# Antibody Fv design against AAR022Wp

The target was AAR022Wp, a protein from the yeast family Saccharomycetaceae; the sequence used may represent one domain of it.

Target sequence: MTEEPVTKKKRVEGRDGVRPSPTADEPGMPRSTLYISNLNDQVKISTLRTNLYLLFSTFGEVLRIAMSPKLRGQAFVVLSTVDEANLAMISLKDESFFGKPLRIQFSKSDMKEV

Starting Fv: VH: EVKLVESGGGLVQPGGSLSLSCAASGFTFSSSAMTWVRQPPGKALEWLALITNFGNVKTTEYSASVKGRFTISRDNSQSILYLQMNALRAEDSATYYCTRFIRFYSTKDYWGQGTTLTVSS VL: DIQMTQSPASLSVSVGETVTITCRATKNIKGVLAWYQQKQGRSPQLLVYAASKLADGVPSRFSGSGSGTQFSLRINSLQSEDFGNYYCQHRLFFPFTFGGGTKLEIK

Predicted starting complex, target first:
């Protein structure tokens, strides 16, 4: 993997709201925020968050994970760069996570809560 | 330069307790997930425990072999990682290493030199 | 838990030979596998991450390959400093288990 230009790093900035619908297969433009769906909603949110952090940290710097009881089985994971997010998505496609295959796609736009 | 130095190993009787520490320097300890790994003499490496510090929440995970007996903790202000070991058994005899959790594109790994625990009667 | 099975357990070879060490996972680990070298009396040193990428300072005679559940570490043109123990470890999901190790000895 080629590193970013050595002189400067671009900051990932938040965007308008995200469509949290169960449209996990919808294609989107590459972004540093990933939309995760099909999570096992019988697992505590705190447990899911910790394990998502550990898993996605393998592929990049995880800046934020957004989860809510109102968004059952869903999460948004923000990595520091688009390249990290793309690598995580490609690598973790359909990985079994607490008994259910992950559904990962680029967020249509950054979540405002991110 | 990243530096990890384990200490606190020694000789204990079965059923005893011991606390290990790992002094860290040369990196931002408070933003790093940290692990303990052990190696019995002449045997394979065994991952034991992890502690995070993400969003000011410390989350811990343990291998089945030590869950309920060992406690990983950290002092972020002093950059020290701890492992409290209770109800020690002969099979816990090993060299104990602290390590920094390595992200995917991190091309270098950091381990201490280890501290040795011997459990014998 | 994901178990890692390493083979061979030991290998006796001469300097200049080429060796291959294998590691099998009980589950698809998506290439999230590391190889470590450990010399006697020393802490482990990272050789390979992400199954095939060389860590900093690792000579090009080392190479990693594989995906899914089957992985290999190849050492071409073995040097005297390459003797020691080798471990694979998956890093996909905790517990991050190690293989049983391979002892590489001078014939």
């Amino acid at each position: 993997m080629t590193e970013e230009p050595v002189t400067k790093k671009k900051r990932v900035e938040g965007r308008d709201g995200v469509r949290p619908s169960p449209t996990a297969d919808e294609p989107g433009m590459p972004r540093s925020t990933l939309y995760i769906s099909n999570l096992n909603d019988q697992v505590k949110i705190s447990t899911l968050r910790t394990n998502l952090y550990l898993l996605f940290s393998t592929f990049g710097e995880v800046l934020r994970i957004a989860m809510s009881p109102k968004l059952r089985g869903q999460a948004f994971v923000v990595l520091s760069t688009v390249d990290e997010a793309n690598l995580a998505m490609i690598s973790l496609k359909d990985e079994s996570f607490f008994g259910k295959p992950l559904r990962i796609q680029f967020s249509k736009s950054d979540m405002k809560e991110v | 330069e990243v530096k990890l130095v384990e200490s606190g190993g020694g000789l204990v009787q079965p059923g005893g307790s011991l606390s290990l520490s790992c002094a860290a320097s040369g990196f931002t300890f408070s933003s790093s997930a940290m692990t303990w790994v052990r190696q019995p003499p002449g045997k394979a490496l065994e991952w034991l425990a992890l502690i995070t510090n993400f969003g000011n929440v410390k989350t811990t995970e343990y291998s089945a072999s030590v869950k309920g007996r060992f406690t990983i903790s950290r002092d972020n202000s002093q950059s020290i990682l701890y492992l409290q070991m209770n109800a020690l058994r002969a099979e816990d005899s090993a060299t104990y290493y602290c390590t920094r959790f390595i992200r995917f594109y991190s091309t270098k790994d950091y381990w201490g030199q280890g501290t040795t625990l011997t459990v014998s009667s | 838990d994901i178990q890692m099975t390493q083979s061979p357990a030991s290998l006796s070879v001469s300097v200049g030979e080429t060796v291959t060490i294998t590691c099998r996972a009980t589950k698809n680990i998506k290439g999230v596998l590391a190889w470590y070298q450990q010399k006697q009396g020393r802490s482990p040193q990272l050789l390979v991450y992400a199954a095939s990428k060389l860590a900093d300072g690792v000579p090009s005679r080392f190479s990693g390959s594989g995906s899914g559940t089957q992985f290999s570490l190849r050492i071409n043109s073995l040097q005297s400093e390459d003797f020691g123990n080798y471990y694979c470890q998956h890093r996909l999901f905790f517990p991050f288990t190690f293989g049983g190790g391979t002892k590489l000895e001078i014939k």

The site was largely helical, covering target residues between R49 and F59 and between D83 and L92, along with the G60–V62 loop and the strand residues I65 and E95. Numbering runs sequentially along each chain and follows no antibody scheme. All structures and effects described here were computed, and none was measured. The starting Fv served as the first lead.

## 1. Heavy-chain G55D and F104V

In CDR-H2, G55 had no steady target contact. In CDR-H3, F104 packed against target T58, F59 and L87 and made a backbone-to-backbone hydrogen bond with T58. Computed binding went up, and this candidate became the current lead.

D55 formed a salt bridge with target R49, while V104 kept the hydrogen bond and the F59 and L87 contacts. The pose shifted: heavy-chain F101 reached T58, and heavy-chain T59 lost its hydrogen bond to T50. Charge pairing and a more compact side chain could each have helped, but this candidate did not separate them.

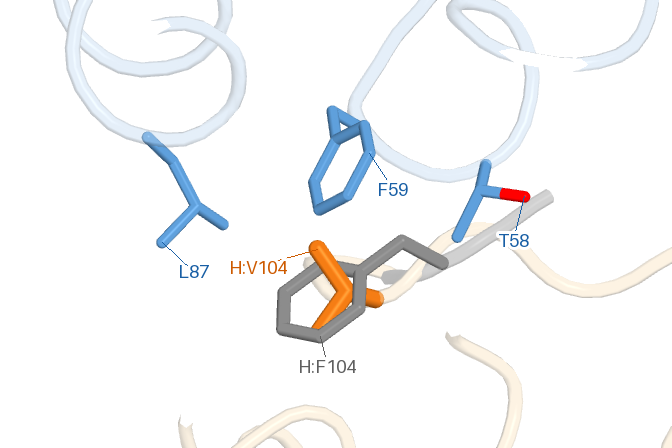
Heavy-chain F104V beside target T58, F59 and L87, with the old side chain gray, the new one orange and target residues blue. In every panel, a dashed line is a polar contact in that particular model; the text follows the consensus of the predictions, so the two can differ.

## 2. Heavy-chain F54L and V57I

Both positions lie in CDR-H2. F54 rested on target Y53, V62, L63, R64 and I65, whereas V57 had no consistent partner. The pair was predicted to diminish binding and was dropped.

In a shifted pose, L54 no longer reached L63 or R64, and I57 only grazed target R49. Losing the broad aromatic ring may have been the cost, though either mutation could have contributed.

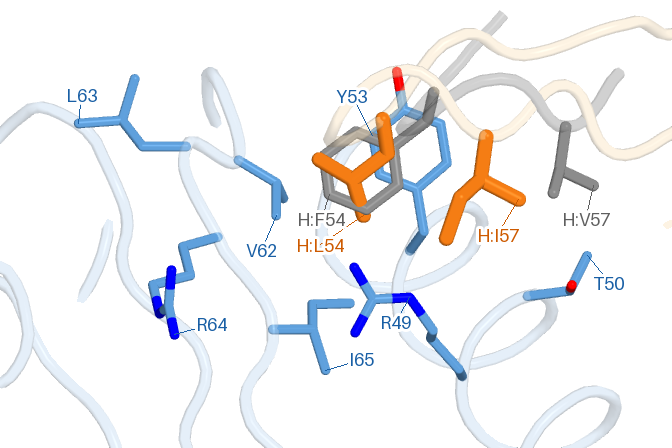
Heavy-chain F54L and V57I with target R49, T50, Y53 and V62–I65.

## 3. Light-chain F93I

In the current lead, this CDR-L3 phenylalanine touched target L55 and E95. The mutation was predicted to be beneficial and was carried forward.

I93 kept only the L55 contact. Heavy-chain T59 now packed against target L54, and light-chain K30 hydrogen-bonded to the S91 backbone. However, the heavy-chain D55 salt bridge and the light-chain R91 hydrogen bond to T58 disappeared. The smaller side chain may have let neighboring loops settle, but these mixed changes offered no clear explanation.

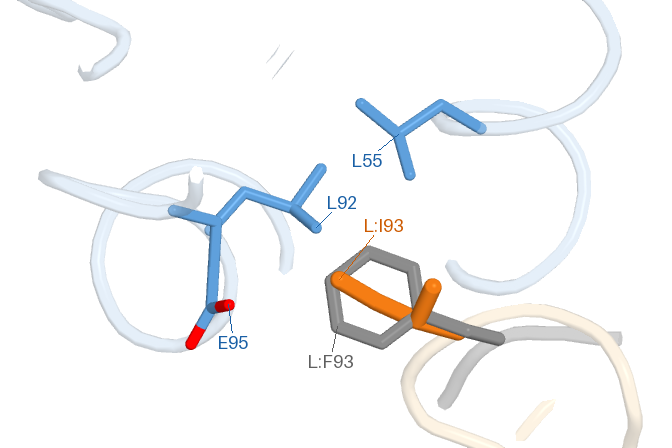
Light-chain F93I with target L55, L92 and E95.

## 4. Heavy-chain F54L

This candidate changed only F54, which still covered target Y53 and V62 through I65. Computed binding went down sharply, so the lead was unchanged.

L54 held just Y53 and I65. Heavy-chain R103 lost its hydrogen bond to the target G60 backbone, although the heavy-chain D55 salt bridge returned. Leucine is hydrophobic too, so the result suggested that this patch needed the breadth and flatness of the ring.

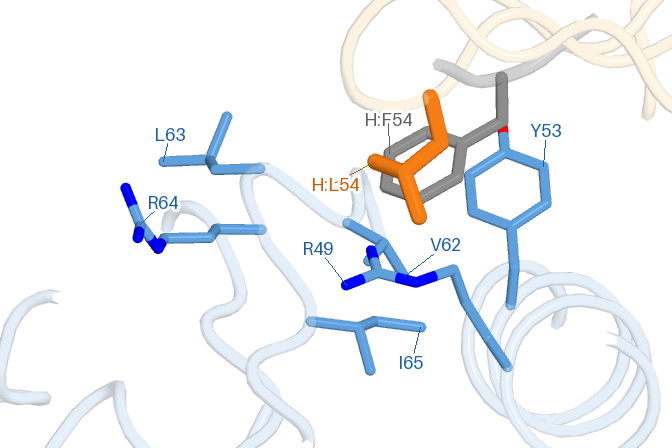
Heavy-chain F54L with target R49, Y53 and V62–I65.

## 5. Heavy-chain F54L and F101E

Here the leucine at the Y53 patch was combined with a mutation of CDR-H3 F101, which lay against target T58. The predicted effect was strongly negative, and neither mutation was kept.

L54 touched only target R49 and Y53, and E101 found no stable partner. Heavy-chain E61 left target L54, and heavy-chain R103 again lost its bond to G60. Glutamate probably replaced the ring's packing poorly, but F54L alone had already caused a large predicted loss.

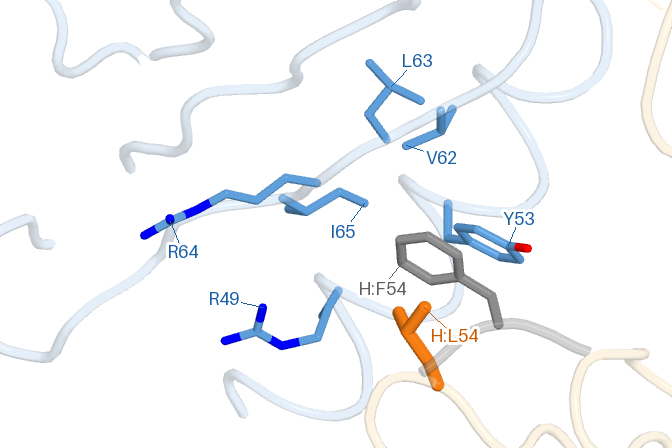
Heavy-chain F54L with target R49, Y53 and V62–I65.

## 6. Heavy-chain F54W and T59E

F54 occupied the patch around target Y53, and T59, also in CDR-H2, contacted target T50 and L54. Together the mutations were predicted to be highly deleterious and were set aside.

The complex could not be modelled with confidence, so no new contacts could be assigned. Tryptophan may have been too bulky, or glutamate may have put a charge against the target leucine.

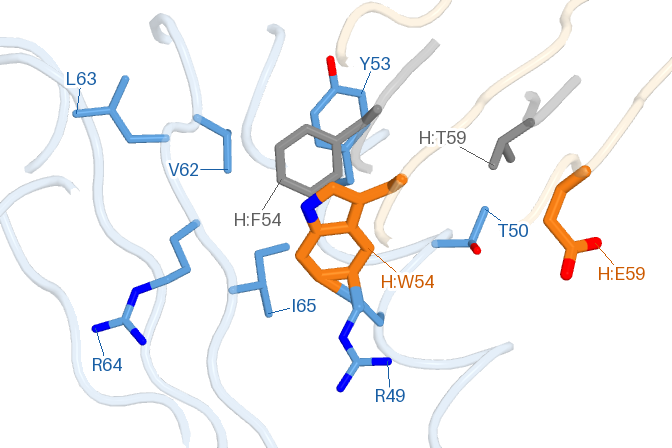
Heavy-chain F54W and T59E with target R49, T50, Y53 and V62–I65.

## 7. Heavy-chain V104Y and light-chain F96E

Heavy-chain V104 hydrogen-bonded to the target T58 backbone and packed against T58, F59 and L87. Light-chain F96, in CDR-L3, only brushed T58. Computed binding went down a long way, and the current lead stayed.

Y104 retained the hydrogen bond and the F59 and L87 contacts, while E96 remained marginal. Heavy-chain F101 and Y105 even gained contacts with target S57 and E84, respectively. The contacts did not explain the loss; crowding by tyrosine or a partly buried glutamate might have.

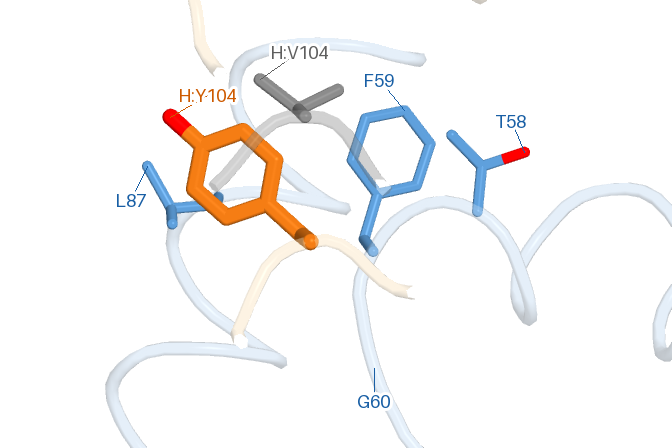
Heavy-chain V104Y with target T58, F59, G60 and L87.

## 8. Heavy-chain V104F

This mutation restored the starting residue where V104 met target T58, F59 and L87. It was predicted to diminish binding greatly, so valine remained.

F104 made the same contacts, but the pose moved. Heavy-chain T59 and E61 left target L54, and heavy-chain R103 left T58. Heavy-chain L50 reached L54, and the polar links to target R49 and T50 returned, evidently without compensating. The larger ring probably forced a less favorable fit, supporting a role for F104V in the first candidate's predicted gain.

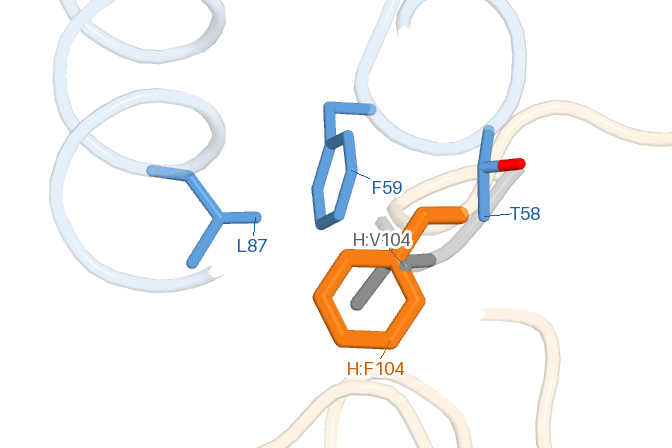
Heavy-chain V104F with target T58, F59 and L87.

## 9. Light-chain K30L

K30, in CDR-L1, formed a salt bridge with target E95 and a hydrogen bond to the S91 backbone. The predicted effect of leucine was markedly negative, and the mutation was discarded.

No reliable binding pose emerged. Leucine can make neither polar interaction and presumably offered too little packing in exchange.

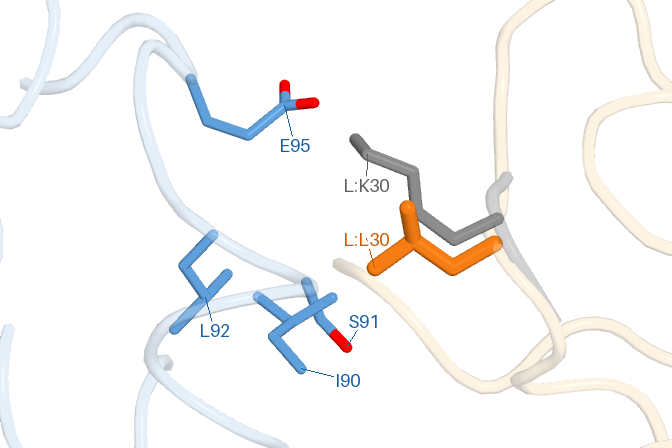
Light-chain K30L overlaid on the earlier design's pose, with target I90, S91, L92 and E95.

## 10. Light-chain K30F

The same lysine, with its links to target S91 and E95, was changed to phenylalanine. This was predicted to boost binding, and the candidate became the current lead.

F30 packed against target I90 and S91. In the heavy chain, D55 regained its R49 salt bridge, V57 reached T50 and F101 reached S57, while F54 left L63 and V104 left T58. Light-chain V32 lost contact with F59. Given the leucine result, hydrophobicity alone seemed insufficient: a flat ring probably covered this helix surface well enough to outweigh the lost polar bonds.

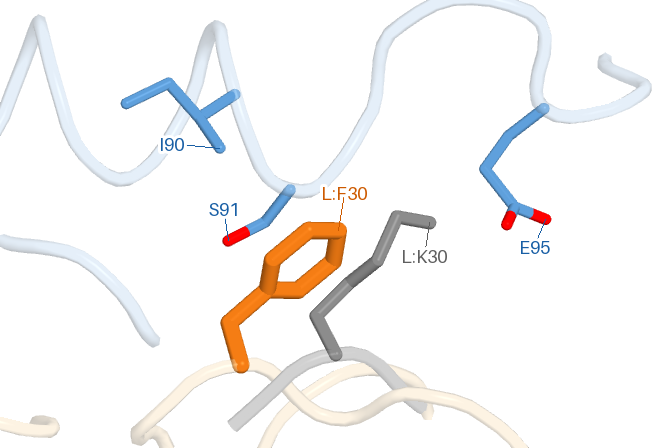
Light-chain K30F with target I90, S91 and E95.

## 11. Light-chain V32A

V32, also in CDR-L1, sat against target L87. With alanine, computed binding went down steeply, and the mutation was not kept.

A32 had no lasting target contact. Light-chain I93 also lost target L92 and E95, and heavy-chain T59 lost L54. Removing two methyl groups likely opened a gap beside L87 and loosened the wider interface.

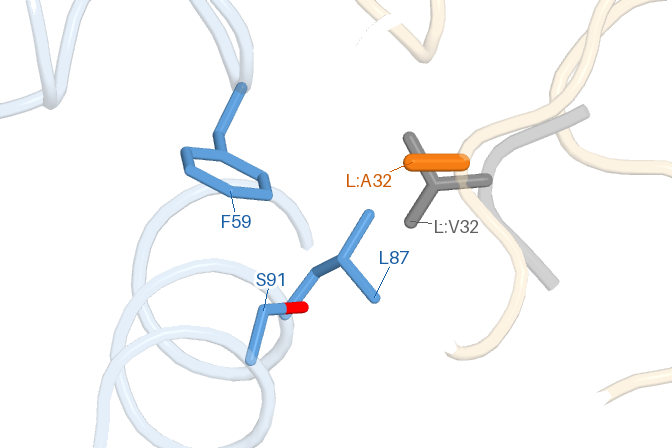
Light-chain V32A with target F59, L87 and S91.

## 12. Heavy-chain T59N and light-chain V32W

Heavy-chain T59 packed against target L54, and light-chain V32 against target L87. The combination was predicted to be strongly deleterious, leaving the lead in place.

The model gave no dependable pose. Tryptophan may have overfilled the space beside L87, or asparagine may have been too polar for L54; the two effects could not be separated.

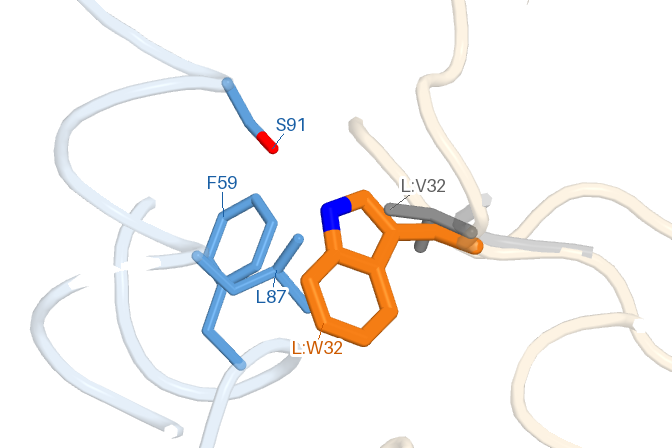
Light-chain V32W overlaid on the earlier design's pose, with target F59, L87 and S91.

## 13. Light-chain R91S

In the current lead, this CDR-L3 arginine hydrogen-bonded to target T58 through its backbone. Serine was predicted to diminish binding substantially and was not adopted.

Light-chain S91 made only slight contact with T58, and light-chain I93 lost target L92. Heavy-chain V104 and light-chain V32 regained T58 and F59, respectively. Since serine offers the same backbone atoms, the arginine side chain may have mattered by holding the loop in position.

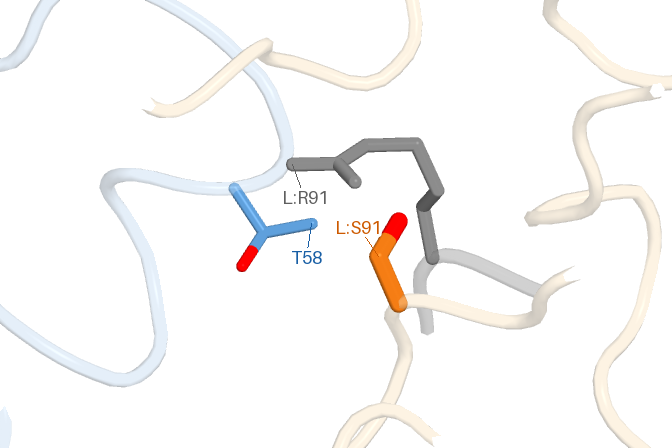
Light-chain R91S with target T58.

## 14. Heavy-chain F54L

Leucine was tested in the updated lead, where F54 packed against only target Y53 and I65. The predicted effect was severely negative, and phenylalanine stayed.

This time the Fv could not be placed confidently on the target. Even with its smaller footprint, the ring appeared to anchor CDR-H2.

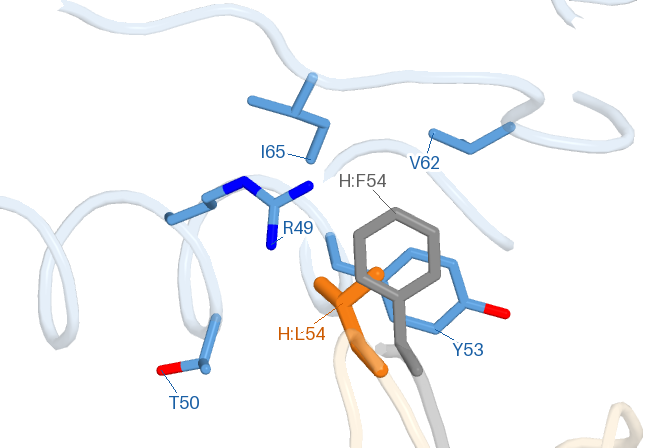
Heavy-chain F54L overlaid on the earlier design's pose, with target R49, T50, Y53, V62 and I65.

## 15. Heavy-chain T52L

T52, in CDR-H2, lay against target Y53. Computed binding went down heavily with leucine, so threonine was retained.

The resulting pose was too uncertain to interpret. The longer side chain may have crowded Y53, or the loop may have relied on threonine's hydroxyl for its shape.

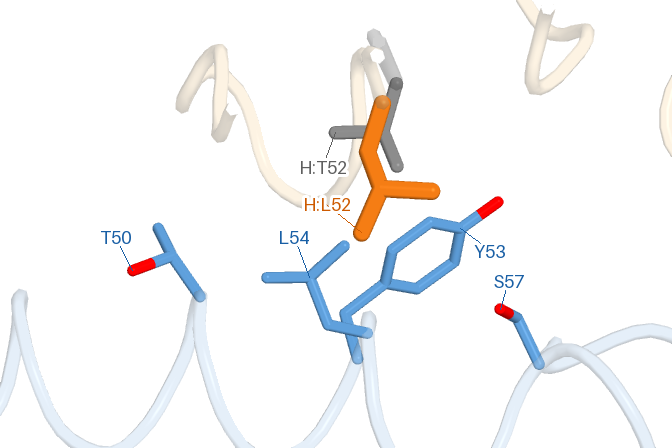
Heavy-chain T52L overlaid on the earlier design's pose, with target T50, Y53, L54 and S57.

## 16. Heavy-chain V104K

V104 held its backbone hydrogen bond with target T58 and packed against F59 and L87. Lysine was predicted to be very deleterious and was not carried forward.

No trustworthy pose was obtained. A long, charged side chain was probably ill suited to a spot where compact, nonpolar valine had fared best.

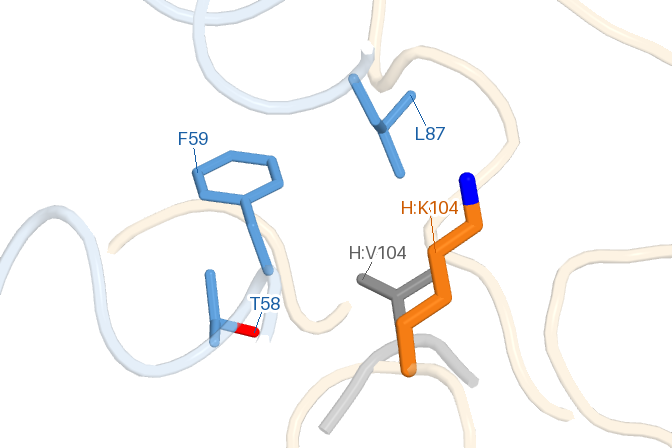
Heavy-chain V104K overlaid on the earlier design's pose, with target T58, F59 and L87.

## Best design and target preferences

Candidate 10 was the best overall, carrying heavy-chain G55D and F104V and light-chain F93I and K30F. Its computed binding was far above that of the starting Fv, and its interface was modelled with confidence.

Final Fv: VH: EVKLVESGGGLVQPGGSLSLSCAASGFTFSSSAMTWVRQPPGKALEWLALITNFDNVKTTEYSASVKGRFTISRDNSQSILYLQMNALRAEDSATYYCTRFIRVYSTKDYWGQGTTLTVSS VL: DIQMTQSPASLSVSVGETVTITCRATKNIFGVLAWYQQKQGRSPQLLVYAASKLADGVPSRFSGSGSGTQFSLRINSLQSEDFGNYYCQHRLIFPFTFGGGTKLEIK

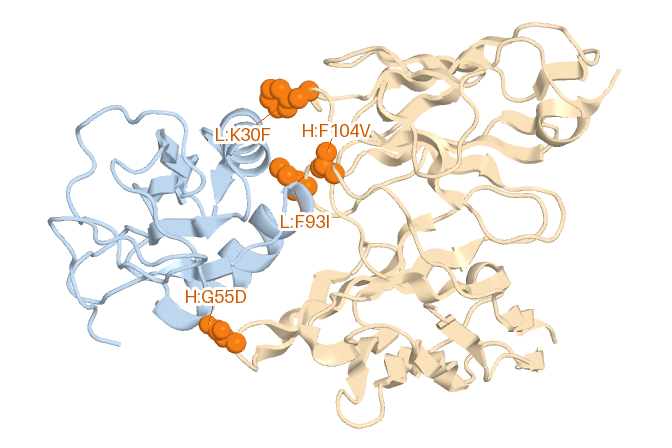
The final complex, with the target pale blue, the binder pale orange and side chains that differ from the start as orange spheres.

The predictions favored phenylalanine at two places: heavy-chain 54, against target Y53 and I65, and light-chain 30, against I90 and S91. Around target F59 and L87, they favored valine at both heavy-chain 104 and light-chain 32. Isoleucine was preferred to phenylalanine at light-chain 93, and heavy-chain T52 and light-chain R91 were best retained.

The favored design also used the backbones of heavy-chain V104 and light-chain R91 to hydrogen-bond with target T58. Heavy-chain D55 paired with target R49 and light-chain K27 with E95, although neither salt bridge was tested alone.

The predictions argued against leucine in place of either key phenylalanine or heavy-chain T52, bulk or charge at heavy-chain 104, and trimming light-chain V32 or R91. Overall, they favored side chains matched in size and shape to each patch over added hydrophobicity alone.